# Side-chain preferences at a minibinder interface with RlpA

An arginine in a loop marked one end of the site studied on the probable endolytic peptidoglycan transglycosylase RlpA. In the starting complex with a 65-residue minibinder, this one target residue took part in aromatic packing, a salt bridge and a hydrogen bond to the binder's backbone. The binder's first helix ran from there along neighboring target loops, while its second helix lay against a patch of phenylalanine and histidine side chains.

Target sequence: MRYCLLLLSIFLFLQVDAQGDTTALDSTALDGSTRIKTGMATYYHRKFEGKRTTSGAKYRRSKLTAAHRSLPFGTIVTVTNVETGKSVDVEINDRGPFTKRYIIDVSEQAAKDLGFFRKGQSKVKISYDKSS

Starting binder sequence: DLEDFTDEELRNFLANAEDLLRGAREYIREHGDDPEDPEYLRNARIMERTFIDYMREIRRELRRR

The predicted pose of the binder on its target:
């Protein structure tokens, strides 16, 4: 129940190798270095154009950048809009959003490319390499 | 160019701005007297002012229609 004999525990994980290679797909690159998180995204208000981010870079509506509360600056994050299926790569160069309901705050251009600019927010999946 | 958006879109933007403003205010309230990260607190105060102004702009546009 909680755990069987160690061999059964190993074979508990091994029974998954018959489970159609989920192990091969999920165990390879994904498992070691790639993180996937789901949550709400919003985008920068146009009045932030030209304002300095916490990295010191200026925010530009036309660039593919984002704010995240803890990811290192320079991290490339693939954002996928769950509602549209569109994806874009953004560079983390800012901290926030302060509102915990949102996991990421993307540039205006990223919101347009993701197809949620006119909605203001959307559910997204973010993917990034946690290794360095 | 708020006039490029529908009333429904503007109302959604207003609700989102209210959420973001509340988050900034909560952060300022919790850390404003003893900031571990003064730059992050400064950005929270900028965020607060920005969304107060933005919400005022959205409401003005909705009234104009």
């Amino acid at each position: 129940m909680r755990y069987c004999l160690l061999l059964l525990s190993i074979f508990l994980f091994l029974q998954v190798d018959a489970q159609g290679d989920t192990t091969a797909l999920d165990s390879t690159a994904l498992d070691g270095s790639t993180r996937i998180k789901t949550g709400m995204a919003t985008y920068y208000h146009r009045k932030f154009e030209g304002k300095r981010t916490t990295s010191g870079a200026k925010y530009r509506r036309s660039k593919l950048t984002a704010a995240h509360r803890s990811l290192p600056f320079g991290t490339i994050v693939t954002v996928t809009n769950v509602e549209t299926g569109k994806s874009v790569d953004v560079e983390i160069n800012d901290r926030g959003p302060f509102t915990k309901r949102y996991i990421i705050d993307v540039s205006e251009q990223a919101a347009k490319d993701l197809g949620f600019f006119r909605k203001g927010q959307s559910k997204v999946k973010i993917s990034y390499d946690k290794s360095s | 160019d708020l006039e490029d958006f529908t009333d429904e879109e503007l109302r959604n933007f207003l609700a989102n701005a209210e959420d973001l403003l509340r988050g900034a205010r909560e952060y300022i309230r919790e850390h404003g007297d003893d900031p571990e990260d003064p730059e992050y607190l400064r950005n929270a105060r900028i965020m607060e002012r920005t969304f107060i102004d933005y919400m005022r702009e959205i409401r003005r546009e909705l009234r104009r229609r």

All structures and binding effects described here were predicted by computation, and none was measured in a laboratory. Every mutation was made in the binder, and each mutant was compared with the reference, meaning the best design up to that point.

## The binder's N-terminal region and target Arg118

Leucine in place of Glu9, in the first helix, was computed to be strongly unfavorable. The glutamate had rested against target Arg118 and formed a salt bridge with it, whereas the mutant could not be placed reliably on the target. Leucine cannot pair with a guanidinium group, so the lost charge was a plausible cause.

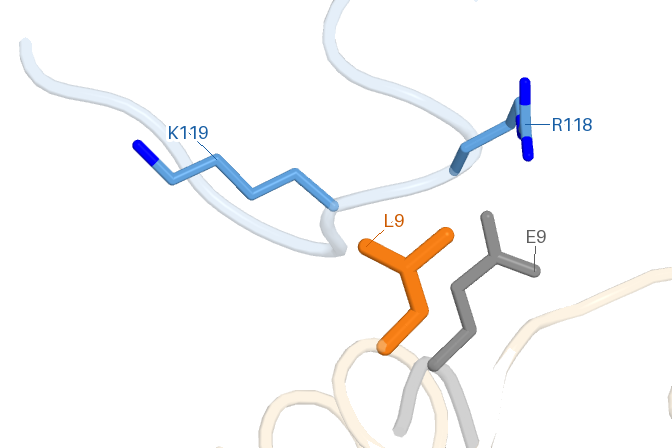
Leucine in place of Glu9 near target Arg118 and Lys119, with the old side chain in gray, the new one in orange and target residues in blue. Here and below, any dashes link polar atoms that lie close in one sampled model; the discussion ignores those that don't recur across predictions.

Glutamine in place of Phe5, in the N-terminal loop, gave a poorer predicted binder. The phenyl ring had lain against target Phe117 and Arg118, and no dependable model of the mutant complex emerged. A flexible polar amide was probably a poor substitute for a flat ring beside aromatic and guanidinium groups.

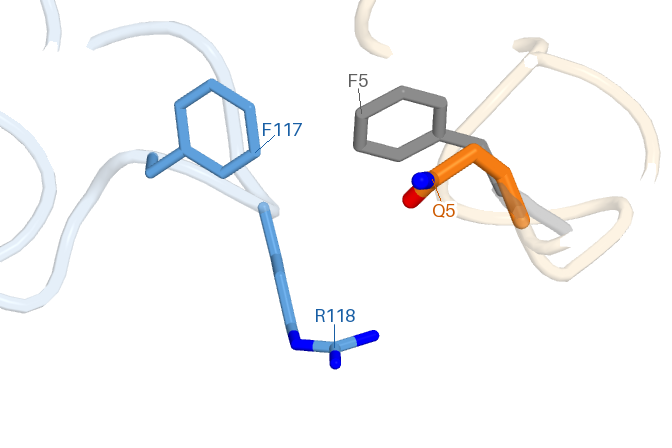
Glutamine in place of Phe5, with target Phe117 and Arg118.

## The two helices, from target His45 to the loops

Aspartate in place of Asn16, together with phenylalanine in place of Tyr54, was predicted to destabilize the complex greatly. Asn16, in the first helix, had touched target Gln121, and Tyr54, in the second, had touched target His45. The mutant's binding mode was uncertain, so the added charge and the missing hydroxyl could not be assessed separately. The starting design remained the reference.

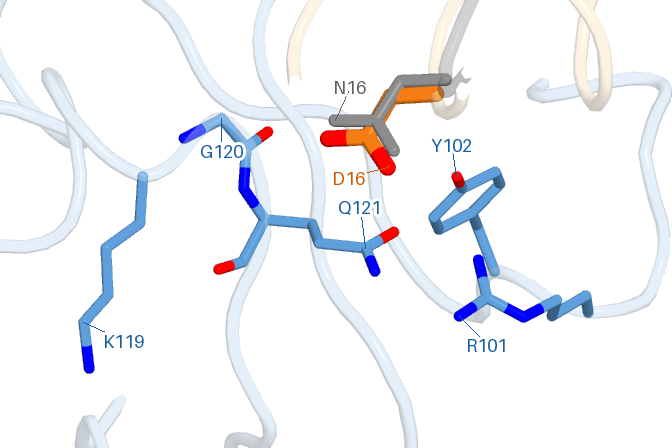
Aspartate in place of Asn16, superimposed on the earlier design's pose, with target Arg101, Tyr102, Lys119, Gly120 and Gln121.

Tyrosine in place of Phe51, in the second helix, was computed to be favorable and was carried forward. The ring kept its contact with target His45, reached Phe48 as well, and formed a hydrogen bond to the His45 backbone. The hydroxyl thus seemed to add a polar anchor without sacrificing aromatic packing. Other contacts also appeared, including a hydrogen bond from binder Asn43 to target Thr54.

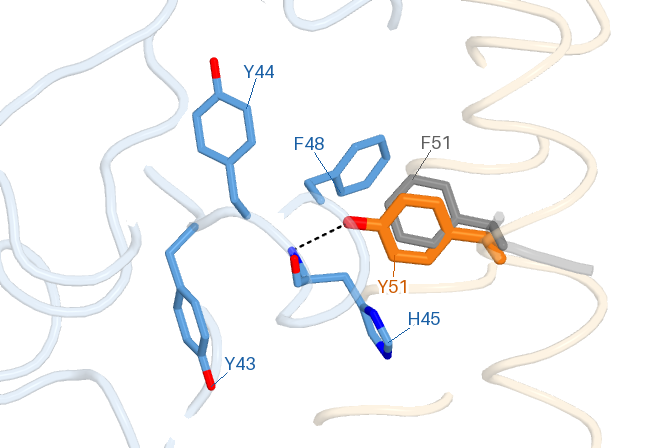
Tyrosine in place of Phe51, with target Tyr43, Tyr44, His45 and Phe48.

The mutant with aspartate in place of Asn12 and glutamate in place of Tyr40 was a far poorer predicted binder. Asn12, in the first helix, had only grazed target Lys119, but Tyr40, in the second, had covered target Arg95, Gly96 and Phe98. No convincing arrangement was found for the mutant. Exchanging a ring for a carboxylate beside Phe98 may have been costly, although neither mutation was tested alone.

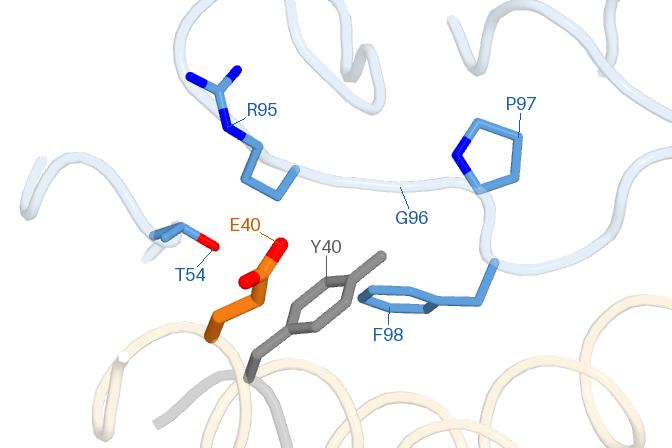
Glutamate in place of Tyr40, with target Thr54, Arg95, Gly96, Pro97 and Phe98.

Isoleucine in place of Asp19, combined with methionine in place of Tyr40, was predicted to stabilize the complex, and both entered the reference. Asp19, in the first helix, had formed a salt bridge with target Arg101 and a hydrogen bond with Tyr102. Isoleucine gave up these bonds but packed against both residues and Thr99. Methionine retained the contacts with target Arg95 and Phe98, while binder Asn43 switched its hydrogen bond from target Thr54 to Asp94. Nonpolar packing apparently suited this loop, but the gain belonged to the pair.

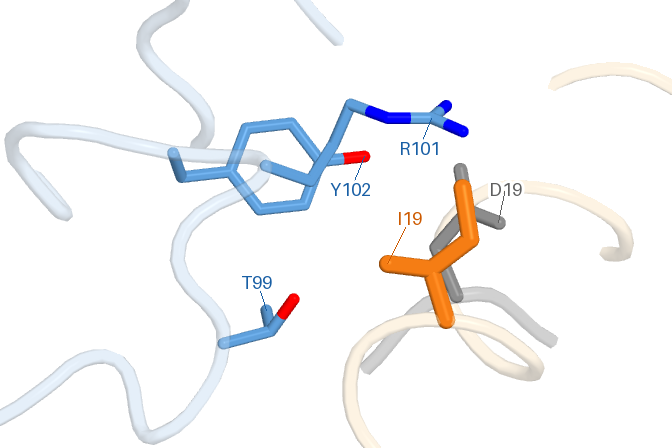
Isoleucine in place of Asp19, with target Thr99, Arg101 and Tyr102.

## The flanks at target Arg118 and His45

With tyrosine in place of Glu9, the complex was predicted to be greatly destabilized. The reference's salt bridge to target Arg118 was no longer possible, and the mutant had no well-defined position on the target. Since an aromatic side chain fared as poorly as an aliphatic one, this position appeared to need negative charge more than bulk.

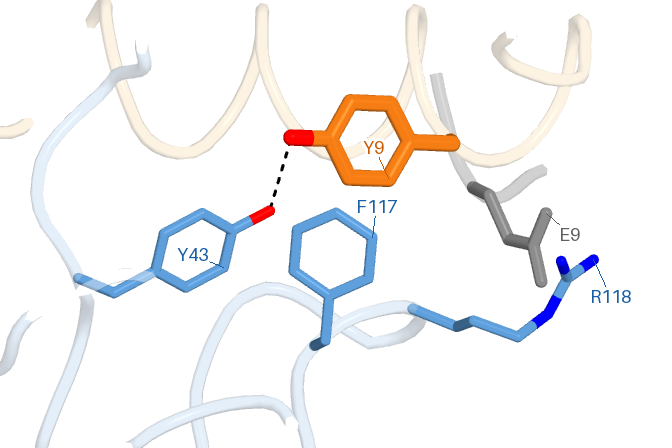
Tyrosine in place of Glu9, with target Tyr43, Phe117 and Arg118.

Leucine in place of Ala24 and aspartate in place of Thr50 were together computed to be highly unfavorable. Ala24, in the first helix, had scarcely reached target Phe98, while Thr50, in the second, had sat against target Phe48. The mutant complex could not be modelled with confidence. Crowding by leucine and the cost of holding a carboxylate against a phenyl ring were both possible explanations.

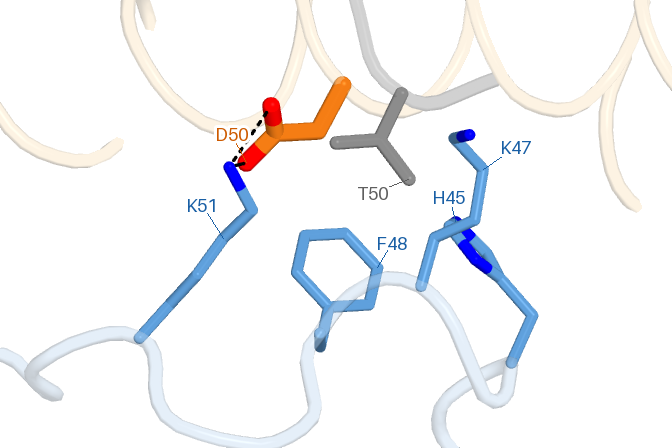
Aspartate in place of Thr50, with target His45, Lys47, Phe48 and Lys51.

Phenylalanine in place of Tyr54, now on its own, was computed to be neutral and was not retained. Either ring lay against target His45, so the hydroxyl seemed dispensable, and a new contact between binder Phe13 and target Tyr43 brought no evident benefit. This pointed to Asp16 as the likelier liability in the earlier double mutant, although the reference had since changed.

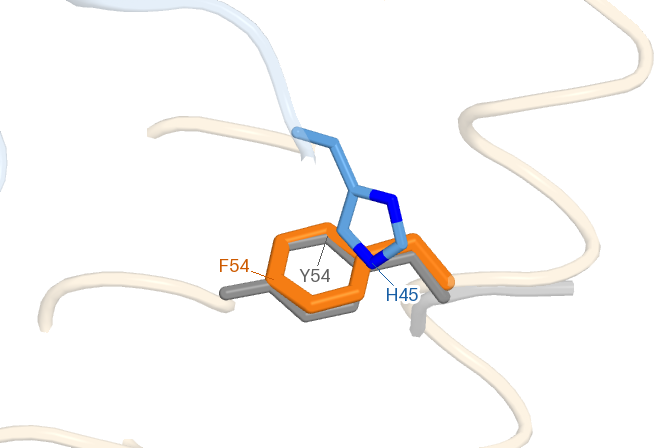
Phenylalanine in place of Tyr54, with target His45.

## The loops around target Tyr102 and Gly120

Tryptophan in place of Ile19 left predicted binding about the same, and isoleucine stayed. The indole touched target Arg101 and Tyr102 but not Thr99. Elsewhere, the gains included a salt bridge from binder Glu39 to target Arg52, while binder Asn43 lost its hydrogen bonds to target Asp94 and the Arg95 backbone. These changes may have offset one another.

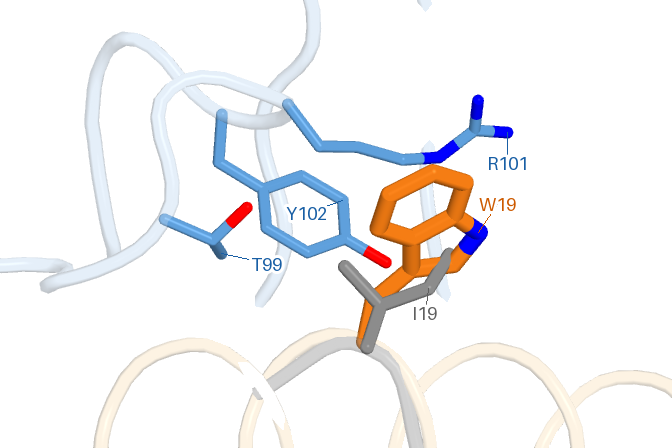
Tryptophan in place of Ile19, with target Thr99, Arg101 and Tyr102.

Phenylalanine in place of Asn16, with glutamate in place of Ile46, produced a better predicted binder, which became the reference. Asn16 had formed hydrogen bonds to target Tyr102 and the Gly120 backbone. The ring instead lay over Gly120 and Gln121, where glycine's lack of a side chain may have allowed a close approach. In the second helix, Glu46 kept isoleucine's contact with target Lys51 and added a salt bridge to it, while binder Glu39 and Arg42 engaged target Arg52. Either mutation, or both, could have supplied the benefit.

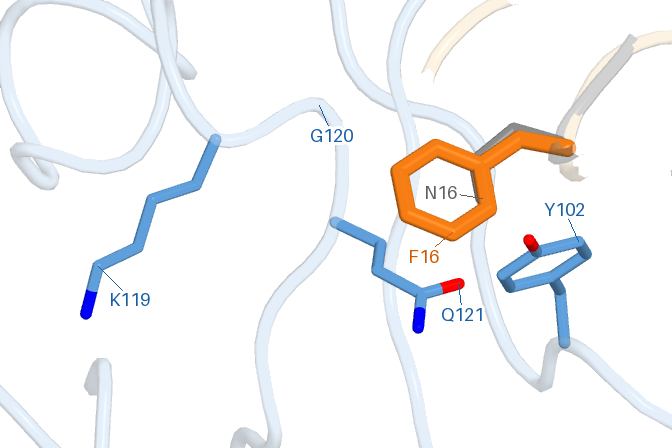
Phenylalanine in place of Asn16, with target Tyr102, Lys119, Gly120 and Gln121.

Asparagine in place of Glu9, with tyrosine in place of Ile19, was computed to be strongly unfavorable. Asn9 still touched target Arg118 and formed a hydrogen bond to its backbone, but the salt bridge was gone. Tyr19 met target Arg101 and Tyr102 without reaching Thr99, and the second helix lost its contacts with target Arg52. Because position 19 had already tolerated a large ring, the missing charge at position 9 was the more likely cause, though it was not isolated here.

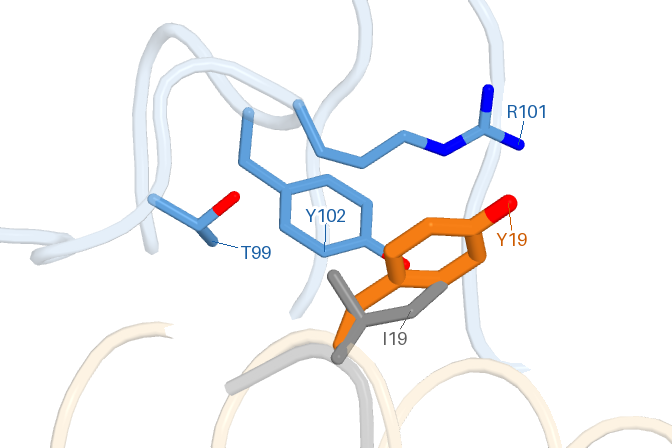
Tyrosine in place of Ile19, with target Thr99, Arg101 and Tyr102.

Leucine in place of Asp4 made no appreciable difference to predicted stability and was not adopted. In both designs this loop residue bonded to target Arg118 through its own backbone, which probably explained why the side chain mattered so little.

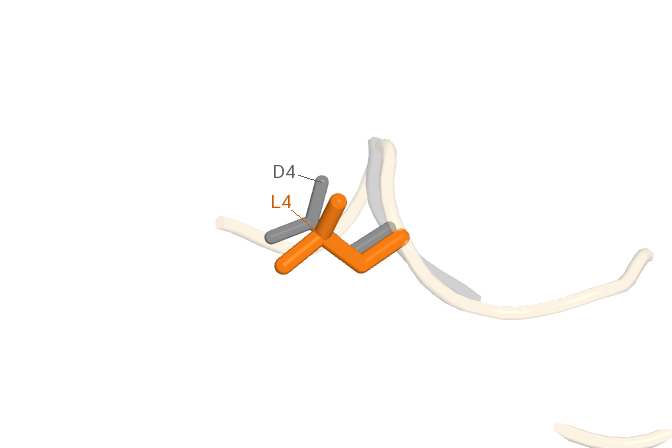
Leucine in place of Asp4, with no target residue near enough to be drawn.

## The second helix and target Phe48 and Phe98

Lysine in place of Met47 was predicted to stabilize the complex and was carried forward. Like methionine, lysine lay against target Phe48 and Phe98, but it also formed a salt bridge with Asp94 and a hydrogen bond to the Arg95 backbone. Its methylene chain apparently preserved the nonpolar packing while delivering an amine to polar partners. The gain came even though binder Asn43 lost its bond to that same backbone and binder Glu46 lost its salt bridge to target Lys51.

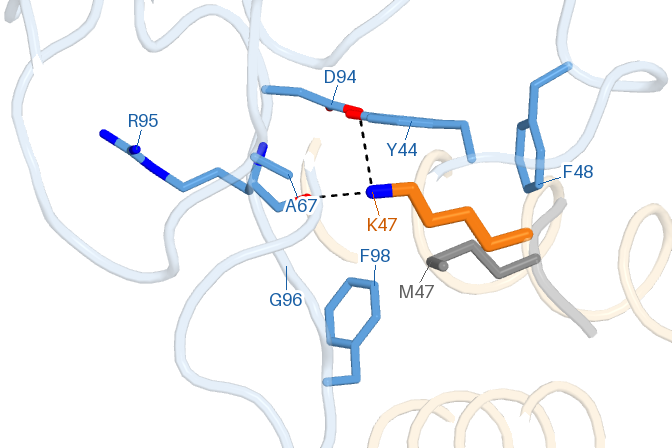
Lysine in place of Met47, with target residues including Phe48, Asp94, Arg95 and Phe98.

Tyrosine in place of Met40 and leucine in place of Lys47 together gave a far poorer predicted binder. Tyrosine added target Gly96 to the contacts with Arg95 and Phe98. Leucine still touched target Phe48 and Phe98 but could not bond to Asp94 or the Arg95 backbone. Binder Glu46 regained its salt bridge, whereas binder Glu39 and Arg42 lost contacts with target Thr54 and Arg52, respectively. The result was consistent with a role for the lysine amine, although the tyrosine may also have contributed.

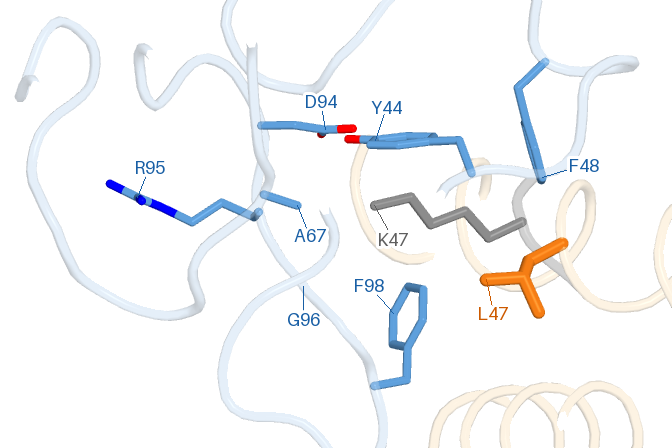
Leucine in place of Lys47, with target residues including Phe48, Asp94, Arg95 and Phe98.

Alanine in place of Tyr54 was computed to be essentially neutral, leaving the reference unchanged. Even a methyl group maintained the contact with target His45, and binder Ile19 picked up a contact with target Thr99. The ring at position 54, like its hydroxyl, therefore seemed to contribute little.

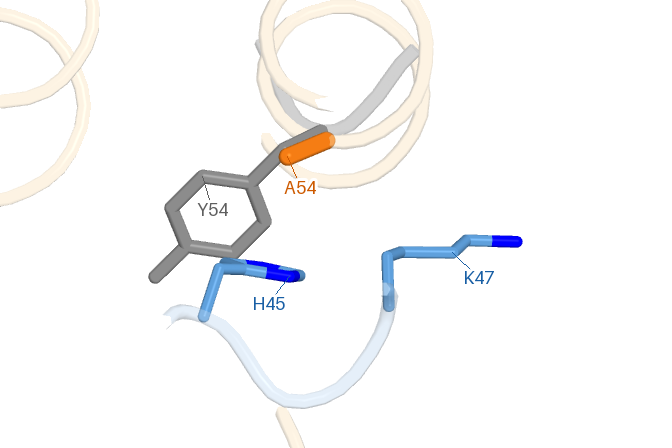
Alanine in place of Tyr54, with target His45 and Lys47.

## The interface as a whole

The best design combined phenylalanine in place of Asn16, isoleucine in place of Asp19, methionine in place of Tyr40, glutamate in place of Ile46, lysine in place of Met47 and tyrosine in place of Phe51. It was a far better predicted binder than the starting design, and its interface was modelled with confidence.

Final binder sequence: DLEDFTDEELRNFLAFAEILLRGAREYIREHGDDPEDPEMLRNAREKERTYIDYMREIRRELRRR

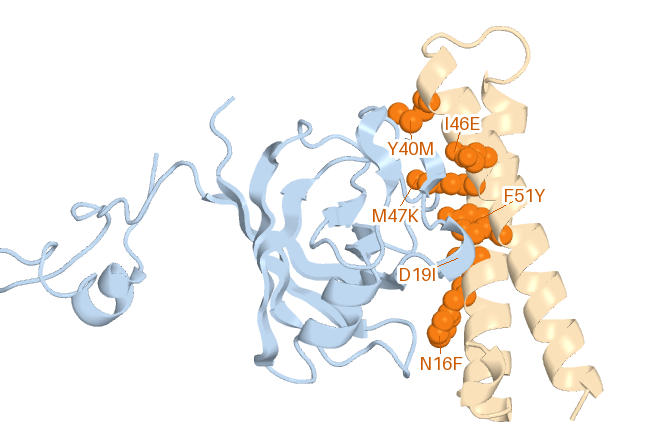
The whole final complex, with the target in pale blue, the binder in pale orange and the side chains that differ from the start as orange spheres.

At target Arg118, the predictions favored a binder with glutamate at position 9 and an aromatic ring at position 5. At target Phe48 and Phe98, they favored side chains that combined packing with a polar tip: lysine at binder position 47, reaching target Asp94, and tyrosine at position 51, beside target His45. The tyrosine's backbone hydrogen bond was absent from the final model, however, so its packing was the more consistent feature.

Along the target loops, the predictions favored nonpolar Phe16, Ile19 and Met40 in the binder, with Glu46 facing target Lys51 nearby, although each was supported only as one of a pair. Binder positions 4 and 54 tolerated the substitutions tried, and a larger ring at position 19 offered no advantage.

The clearest changes to avoid were removing the charge of binder Glu9 and exchanging Phe5 for a polar amide. With less certainty, because the evidence came from double mutants, the predictions also disfavored carboxylates at binder positions 16, 40 and 50, and a purely nonpolar replacement for the lysine at position 47.